The nanobody studied here covers a largely helical face of quinol monooxygenase YgiN from Novosphingobium, along with a neighboring proline-rich loop and a strand. The surface mixes acidic side chains with nonpolar patches. All structures and changes in binding described below are computed, not measured.

Target sequence: MQITAIVRLEVKPESMDAISATMREAIDVASAKPDCAMIDVTLAANDDPVMYLYEKWSSQDALDAHVASDFMQDLLGKLPGWLTAPPQVTIARTLQNEPVEG

Starting nanobody: QVQLVESGGGVVQPGRSLRLSCAASGSLRDLDVAGWYRQAPGKQRELVASIIIGNGKANYADSVKGRFTISRDNSKNTMYLQMNSLKPEDTAVYYCYAIKIIGSRGLGIVVYWYWGQGTQVTVSS

Structure prediction before any mutation:
Amino acid sequence: MQITAIVRLEVKPESMDAISATMREAIDVASAKPDCAMIDVTLAANDDPVMYLYEKWSSQDALDAHVASDFMQDLLGKLPGWLTAPPQVTIARTLQNEPVEG
Amino acid sequence: QVQLVESGGGVVQPGRSLRLSCAASGSLRDLDVAGWYRQAPGKQRELVASIIIGNGKANYADSVKGRFTISRDNSKNTMYLQMNSLKPEDTAVYYCYAIKIIGSRGLGIVVYWYWGQGTQVTVSS
């Protein structure tokens, strides 16, 4: 079942350039995986130092494998130097279009 | 929660070595990433070294590559930073840190950060 990961990152203002460079690399890594249907990394529209990530994965297992990868574990180790708080992550599933008889 | 306690800091001359230790109150095997940050006076805290707990792969800041080695001893729940060929630029408070990721079915992924209190390393003539 396809899932969406919605991530909010509170970035230290002075670290925005560094984390942006790493996030561009993260886009390349995730989008190269067949199980990643989409990844979009965005900035708050009002110049607040906040990033929002939207990622679609073919399954929870696929997302878990990605998070456990060496690349992601290394990235997670760098975040405490760039963020003011741990990432906020929400997992959602795709709304089904077909009504259920019942 | 996890508590981290650093030890092994001190004052040394340039070119000498120190070994920092970080004792964890819980099992190291339960963590995802652990390592060391440092902060020199008037500077921002910077990553020194990290280790992926599951497979032991280490990464280092460019400024310490070839001089510092991170390691762990799971039987003692202790992580180490061997610092060789120390330079005055290595003077800083060194912080042990760890990251734990917990999956929460239906609620999302929760990421926890843990920090030690820091140990001073001073490299001077």

Numbering runs sequentially along each chain, with no antibody scheme applied. The binder's CDR2 meets target Asp70, Gln73 and Asp74, its framework Tyr37 hydrogen-bonds to the backbone around target Gly77, and its CDR3 stretches from target Leu76 across the loop to Ile91. Each candidate is built on and compared with the template, meaning the best design so far. Changes always refer to binder residues.

## Candidate 1: Ile99→Asp and Ile109→Leu

Our calculations indicate that these CDR3 changes strongly disfavor complex formation. In the template, Ile99 rests against target Leu76 and Pro80, and Ile109 against Val89 and Ile91. The variant has no reliable pose. Putting a carboxylate on a nonpolar patch is the likelier problem, though the two changes are not separated.

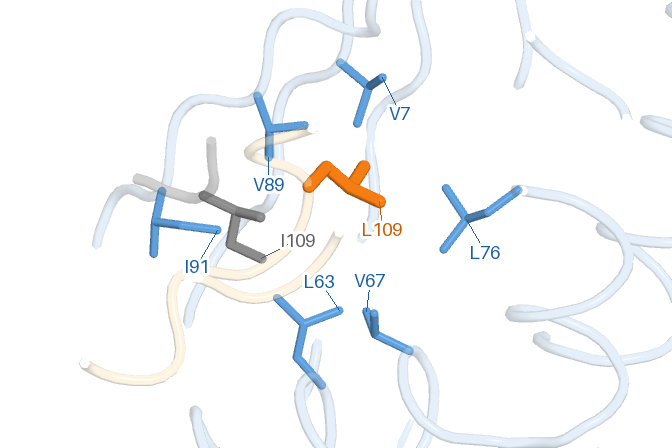
Ile109→Leu overlaid on the template's pose near target Leu63, Val89 and Ile91, with the old side chain gray, the new one orange and target residues blue. These views use one predicted model apiece and draw its polar contacts as dashes; the text goes by what most predictions agree on, which may be fewer bonds.

## Candidate 2: Asn55→Tyr and Gly108→Arg

Predicted affinity drops sharply after this pair, and the binder's placement becomes uncertain. Asn55 in CDR2 normally hydrogen-bonds to target Asp70, while Gly108 in CDR3 only grazes Val89 and Ile91. Both replacements are much bulkier, so either a disrupted hydrogen bond or crowding could be responsible.

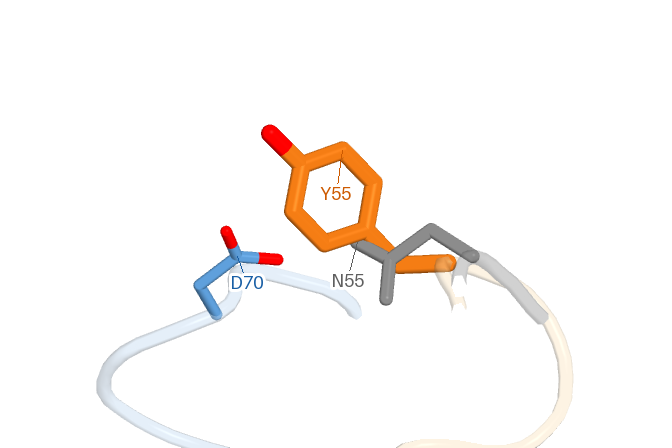
Asn55→Tyr overlaid on the template's pose beside target Asp70.

## Candidate 3: Ile52→Arg and Trp113→Phe

Put simply, the model has this binder sticking far less tightly. Ile52 in CDR2 lies against target Asp70 and Gln73, and Trp113 in CDR3 spreads over Leu79, Pro80, Leu83, Ala85 and Pro86. Arginine adds length and charge, while phenylalanine offers a smaller ring. Without a dependable pose, I cannot say which matters more.

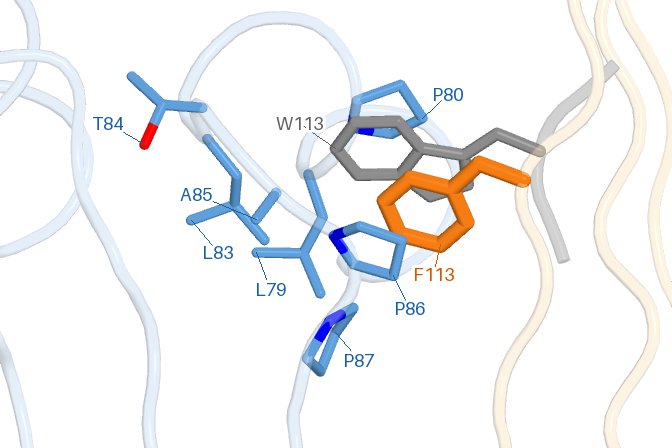
Trp113→Phe with the target stretch around Leu79, Pro80, Leu83 and Pro86.

## Candidate 4: Val33→Phe and Tyr97→Arg

These changes probably leave the binder holding the target much more weakly, and no convincing complex emerges. Val33 in CDR1 touches target Gln73. Tyr97 in CDR3 hydrogen-bonds to the Gly77 backbone and lies against Gly77 and Pro80. A flexible arginine may be a poor substitute for that flat ring, or phenylalanine may not fit valine's space.

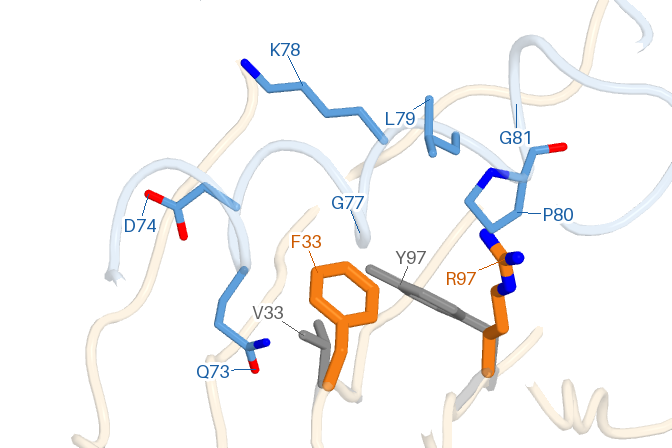
Val33→Phe and Tyr97→Arg overlaid on the template's pose near target Gln73, Gly77 and Pro80.

## Candidate 5: Arg29→Ser and Ile52→Arg

Of the two designs, the template is by far the better predicted binder. Position 29 in CDR1 makes no lasting contact as either residue. Arg52 keeps isoleucine's contacts and adds a salt bridge to target Asp70 and a hydrogen bond to the Ala68 backbone. However, binder Asn55 loses its bond to Asp70, Val33 leaves Gln73 and Ile99 leaves Leu76. Arginine may be gaining contacts at its neighbors' expense.

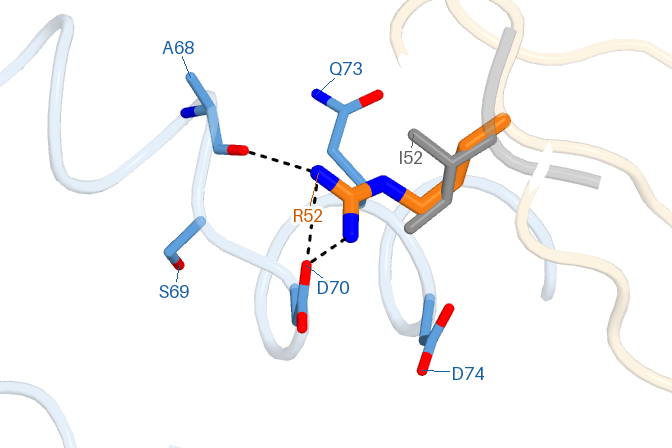
Ile52→Arg among target Ala68, Asp70, Gln73 and Asp74.

## Candidate 6: Asp32→Gln

The calculations show this change to be about neutral toward complex formation, so the template stays. Asp32 in CDR1 just brushes target Gln73, and the longer, uncharged glutamine does the same. Binder Ile101 loses contact with Leu76 at no evident cost.

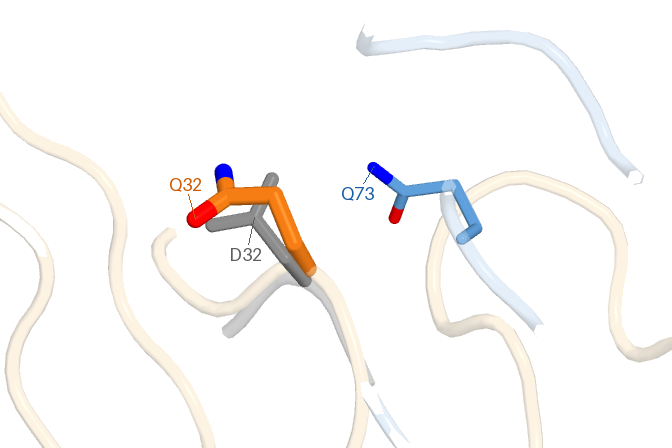
Asp32→Gln next to target Gln73.

## Candidate 7: Asp32→Asn and Trp113→Met

Modelled affinity is greatly reduced, with no settled pose. Removing the charge at 32 was tolerated with glutamine, so suspicion falls on position 113. Flexible methionine may cover the target's Leu79 to Pro86 stretch poorly compared with a broad aromatic ring.

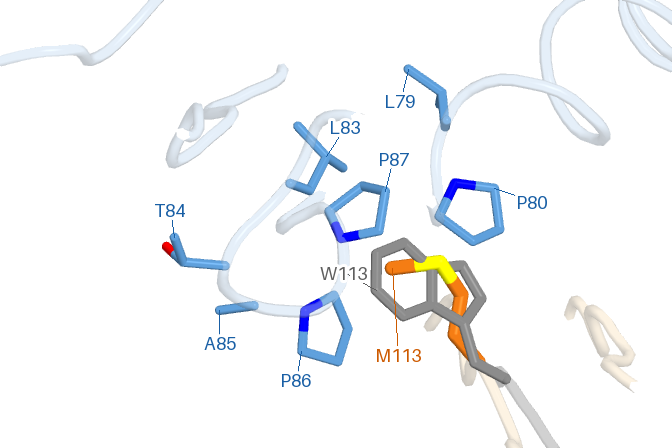
Trp113→Met with target Leu79, Pro80, Leu83, Ala85 and Pro86.

## Candidate 8: Ile52→Val and Val111→Ala

In short, this pair is predicted to loosen the binder's grip drastically. Both changes trim a nonpolar side chain, one facing target Asp70 and Gln73, the other in CDR3 facing Pro86 and Pro87. Poorer packing is a reasonable guess, but the variant's pose is too uncertain to check.

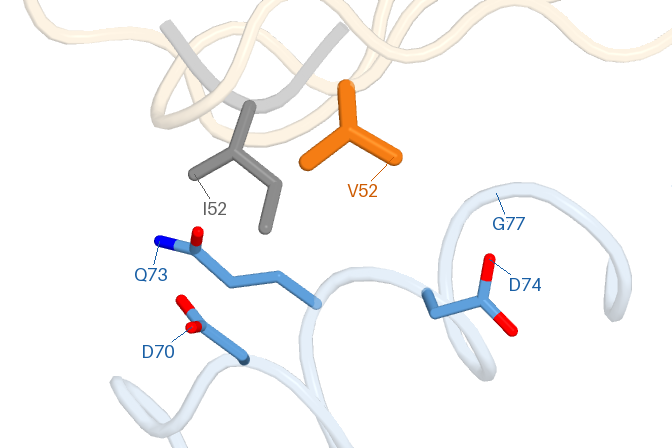
Ile52→Val near target Asp70, Gln73 and Asp74.

## Candidate 9: Ile52→Asp and Leu107→Tyr

This variant is expected to bind much less tightly, and it has no trustworthy pose. Leu107 in CDR3 has no stable target contact to lose. Aspartate at 52, however, would put negative charge beside target Asp70 and Asp74, making repulsion a plausible cause.

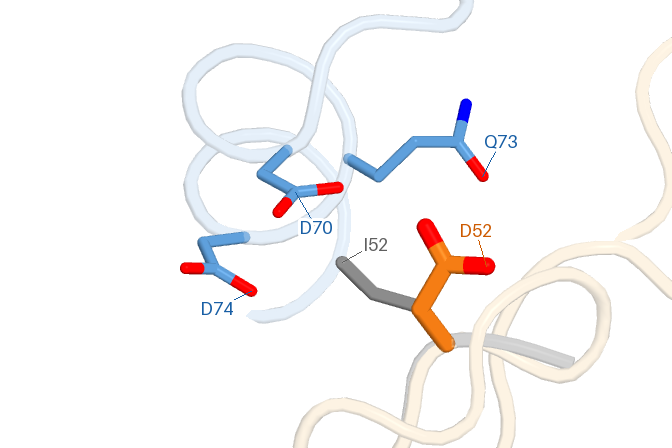
Ile52→Asp overlaid on the template's pose near target Asp70, Gln73 and Asp74.

## Candidate 10: Asp32→Glu and Leu107→Tyr

Between template and variant, the better predicted binder is the variant, which becomes the new template. Glutamate is one carbon longer than aspartate and turns a glancing contact with target Gln73 into a hydrogen bond. Tyr107, like leucine, makes no persistent contact here. The bond may explain the gain, but neither change is tested alone. Tyrosine's presence in this design also points to Asp52 as the trouble in candidate 9.

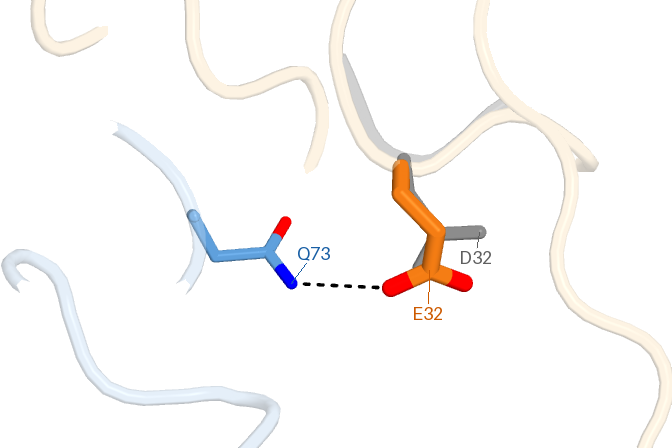
Asp32→Glu beside target Gln73.

## Candidate 11: Ile109→Gln

Our calculations indicate that this change disfavors complex formation. Isoleucine sits against target Val89 and Ile91. Glutamine keeps Val89 and finds a hydrogen bond to Asp64, but gives up Ile91. An exposed polar bond apparently does not repay the lost hydrophobic contact.

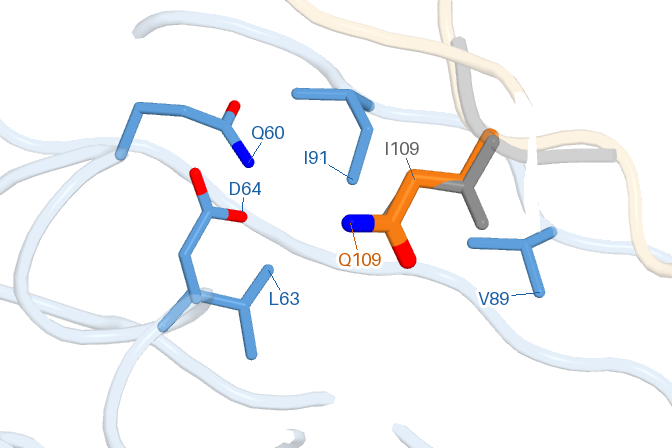
Ile109→Gln among target Asp64, Val89 and Ile91.

## Candidate 12: Asn55→Val

Computed affinity falls steeply, and the complex is no longer well defined. Valine's side chain cannot donate the hydrogen bond that asparagine gives target Asp70, and its branching may also strain the loop. This single change shows that position 55 is sensitive, consistent with candidate 2.

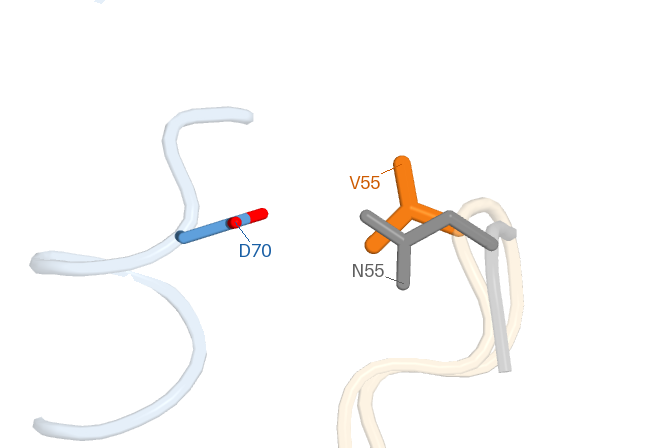
Asn55→Val overlaid on the template's pose beside target Asp70.

## Candidate 13: Gly103→Arg

Put simply, this change makes the binder stick more tightly in the model, and it joins the template. Gly103 in CDR3 has no regular contact with the target. Arginine reaches target Asp64, lying against it and forming a salt bridge. Unlike Gln109, it engages this acid without sacrificing an existing contact, which likely explains the benefit.

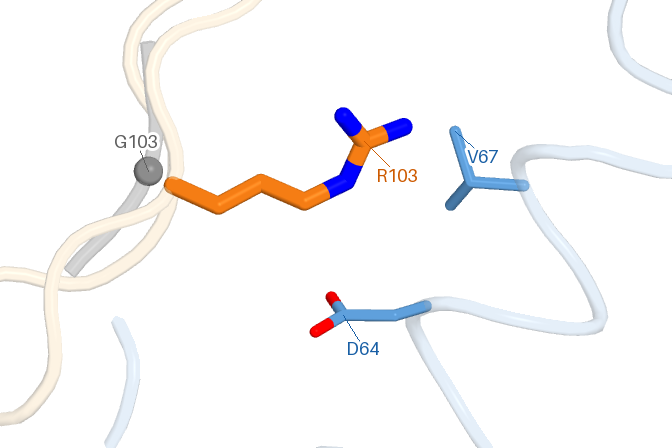
Gly103→Arg near target Asp64 and Val67.

## Candidate 14: Gly108→Thr and Trp113→Phe

This pair probably leaves the binder much more loosely bound. Gly108 skims target Ile91, whereas threonine leans on Val89. Phe113 keeps most of tryptophan's loop contacts but loses Ala85. Elsewhere, binder Glu32 and Val33 both let go of Gln73 and Gln44 no longer packs against Glu14, while Leu47 picks up Gly77 and Tyr107 picks up Gln60. Such scattered differences suggest that the whole binder shifts.

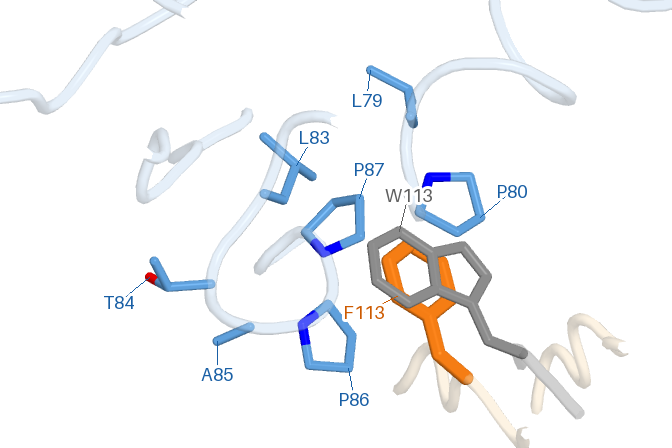
Trp113→Phe with the target segment from Leu79 to Pro87.

## Candidate 15: Ile109→Met and Val111→Ile

Of the two designs, the variant is predicted to bind better, and both changes are carried forward. In the current template, Ile109 touches target Leu63 and Val89, and the longer methionine also reaches Val67. Ile111 covers Pro86 and Pro87 as valine does, with an extra carbon. Fuller hydrophobic packing is the likely reason, although the credit cannot be divided.

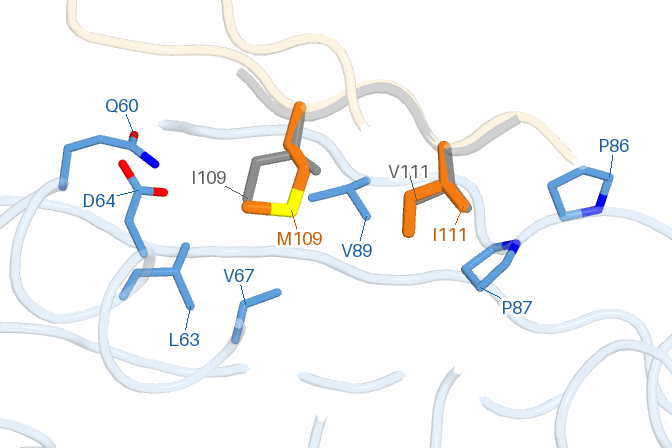
Ile109→Met and Val111→Ile with target Leu63, Val67, Pro86, Pro87 and Val89.

## Candidate 16: Gly108→Thr and Trp113→Phe

On the updated template, this pair computes as roughly neutral toward complex formation and is not kept. Glycine's faint contacts with target Gln60 and Ile91 disappear with threonine, and Phe113 trades Ala85 for Pro87. Binder Gln44 loses its hydrogen bond to Glu14, Met109 loses Val67 and Ile111 loses Pro86.

The same pair was very costly in candidate 14. Perhaps Met109 and Ile111 cushion it, but the contacts do not establish why.

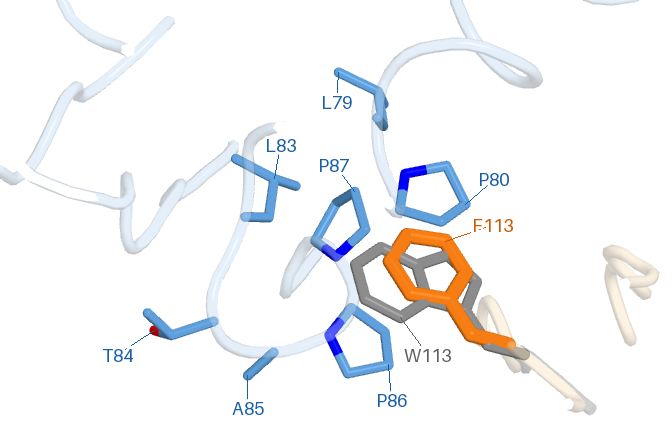
Trp113→Phe with target Leu79, Pro80, Ala85, Pro86 and Pro87.

## Candidate 17: Glu32→Tyr and Ile52→Lys

Predicted affinity is essentially unchanged, so the template stands. In place of glutamate's hydrogen bond to target Gln73, Tyr32 bonds to the backbone of Val67, Met72 and Gln73 and rests on Val67, Gln73 and Leu76. Lys52 retains isoleucine's packing and forms a salt bridge to Asp74.

Meanwhile, binder Lys57 loses its own bridge to Asp74, Tyr97 no longer packs against Gly77 and Ile99 leaves Leu76, although Asn59 gains packing on Asp74. Gains and losses appear to cancel. Position 52 can evidently accept positive charge, at least alongside Tyr32.

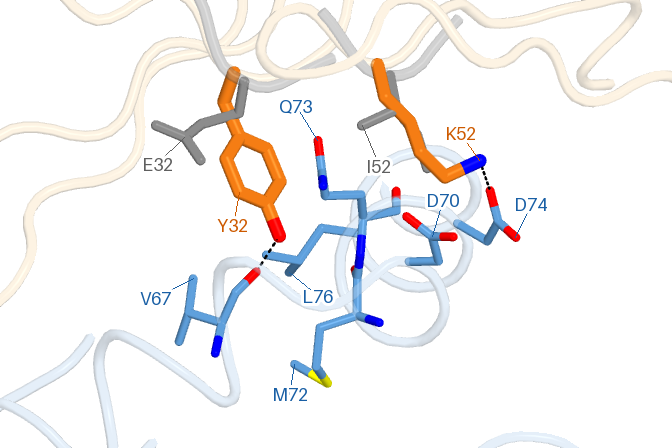
Glu32→Tyr and Ile52→Lys among target Val67, Asp70, Met72, Gln73, Asp74 and Leu76.

## Candidate 18: Ile99→Val

In the model, this binder sticks about as well as before, and the change is not adopted. The shorter valine keeps target Leu76 but no longer reaches Pro80. Binder Glu32 and Val33 gain contact with Leu76, Val33 swaps Gln73 for Gly77, and Lys57 loses its salt bridge to Asp74. Neighboring residues seem to compensate for the missing carbon.

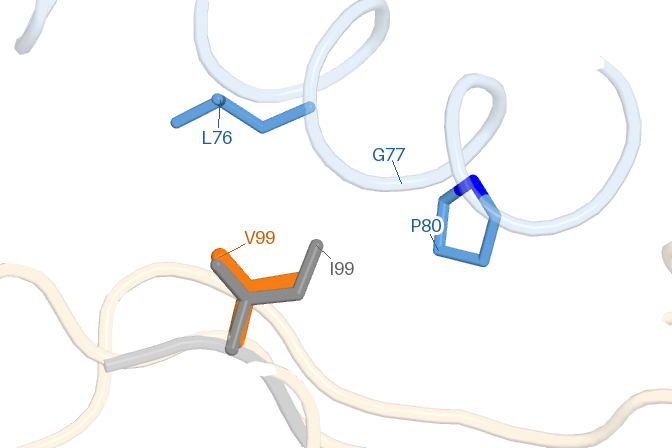
Ile99→Val near target Leu76, Gly77 and Pro80.

## The resulting design

The best design is candidate 15, which carries Asp32→Glu, Gly103→Arg, Leu107→Tyr, Ile109→Met and Val111→Ile. It is predicted to bind far better than the starting nanobody, with a confidently modelled interface. In this complex, binder Tyr107 lies against target Ile3 and Ile91.

Final sequence: QVQLVESGGGVVQPGRSLRLSCAASGSLRDLEVAGWYRQAPGKQRELVASIIIGNGKANYADSVKGRFTISRDNSKNTMYLQMNSLKPEDTAVYYCYAIKIIRSRGYGMVIYWYWGQGTQVTVSS

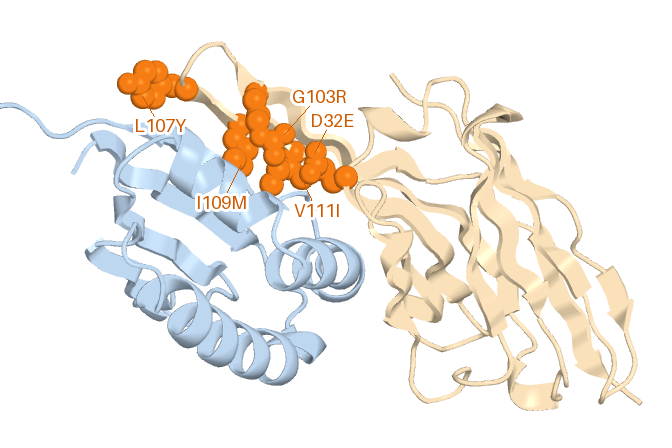
The whole final complex, with the target pale blue, the binder pale orange and side chains that differ from the start shown as orange spheres.

## What this target wants from a binder

The predictions favor nonpolar coverage from CDR3: isoleucine or valine at 99 against target Leu76, methionine at 109 against Leu63, Val67 and Val89, and isoleucine at 111 on Pro86 and Pro87. Position 113 appears to need an aromatic ring over the Leu79 to Pro86 stretch, with tryptophan the safer choice. Binder Tyr37, Tyr97 and Trp115 cluster around target Pro80 in both the starting and final complexes, though none is tested alone.

Along the polar part of the site, the models favor asparagine at 55 for target Asp70, arginine at 103 for Asp64 and glutamate at 32 for Gln73. Binder Lys57 pairs with Asp70 and Asp74, and isoleucine remains the dependable option at 52.

They argue against valine at 55 and glutamine at 109 and, less directly, against aspartate at 52 or 99 and arginine at 52. New polar contacts are predicted to pay off when they leave the existing packing and hydrogen bonds in place.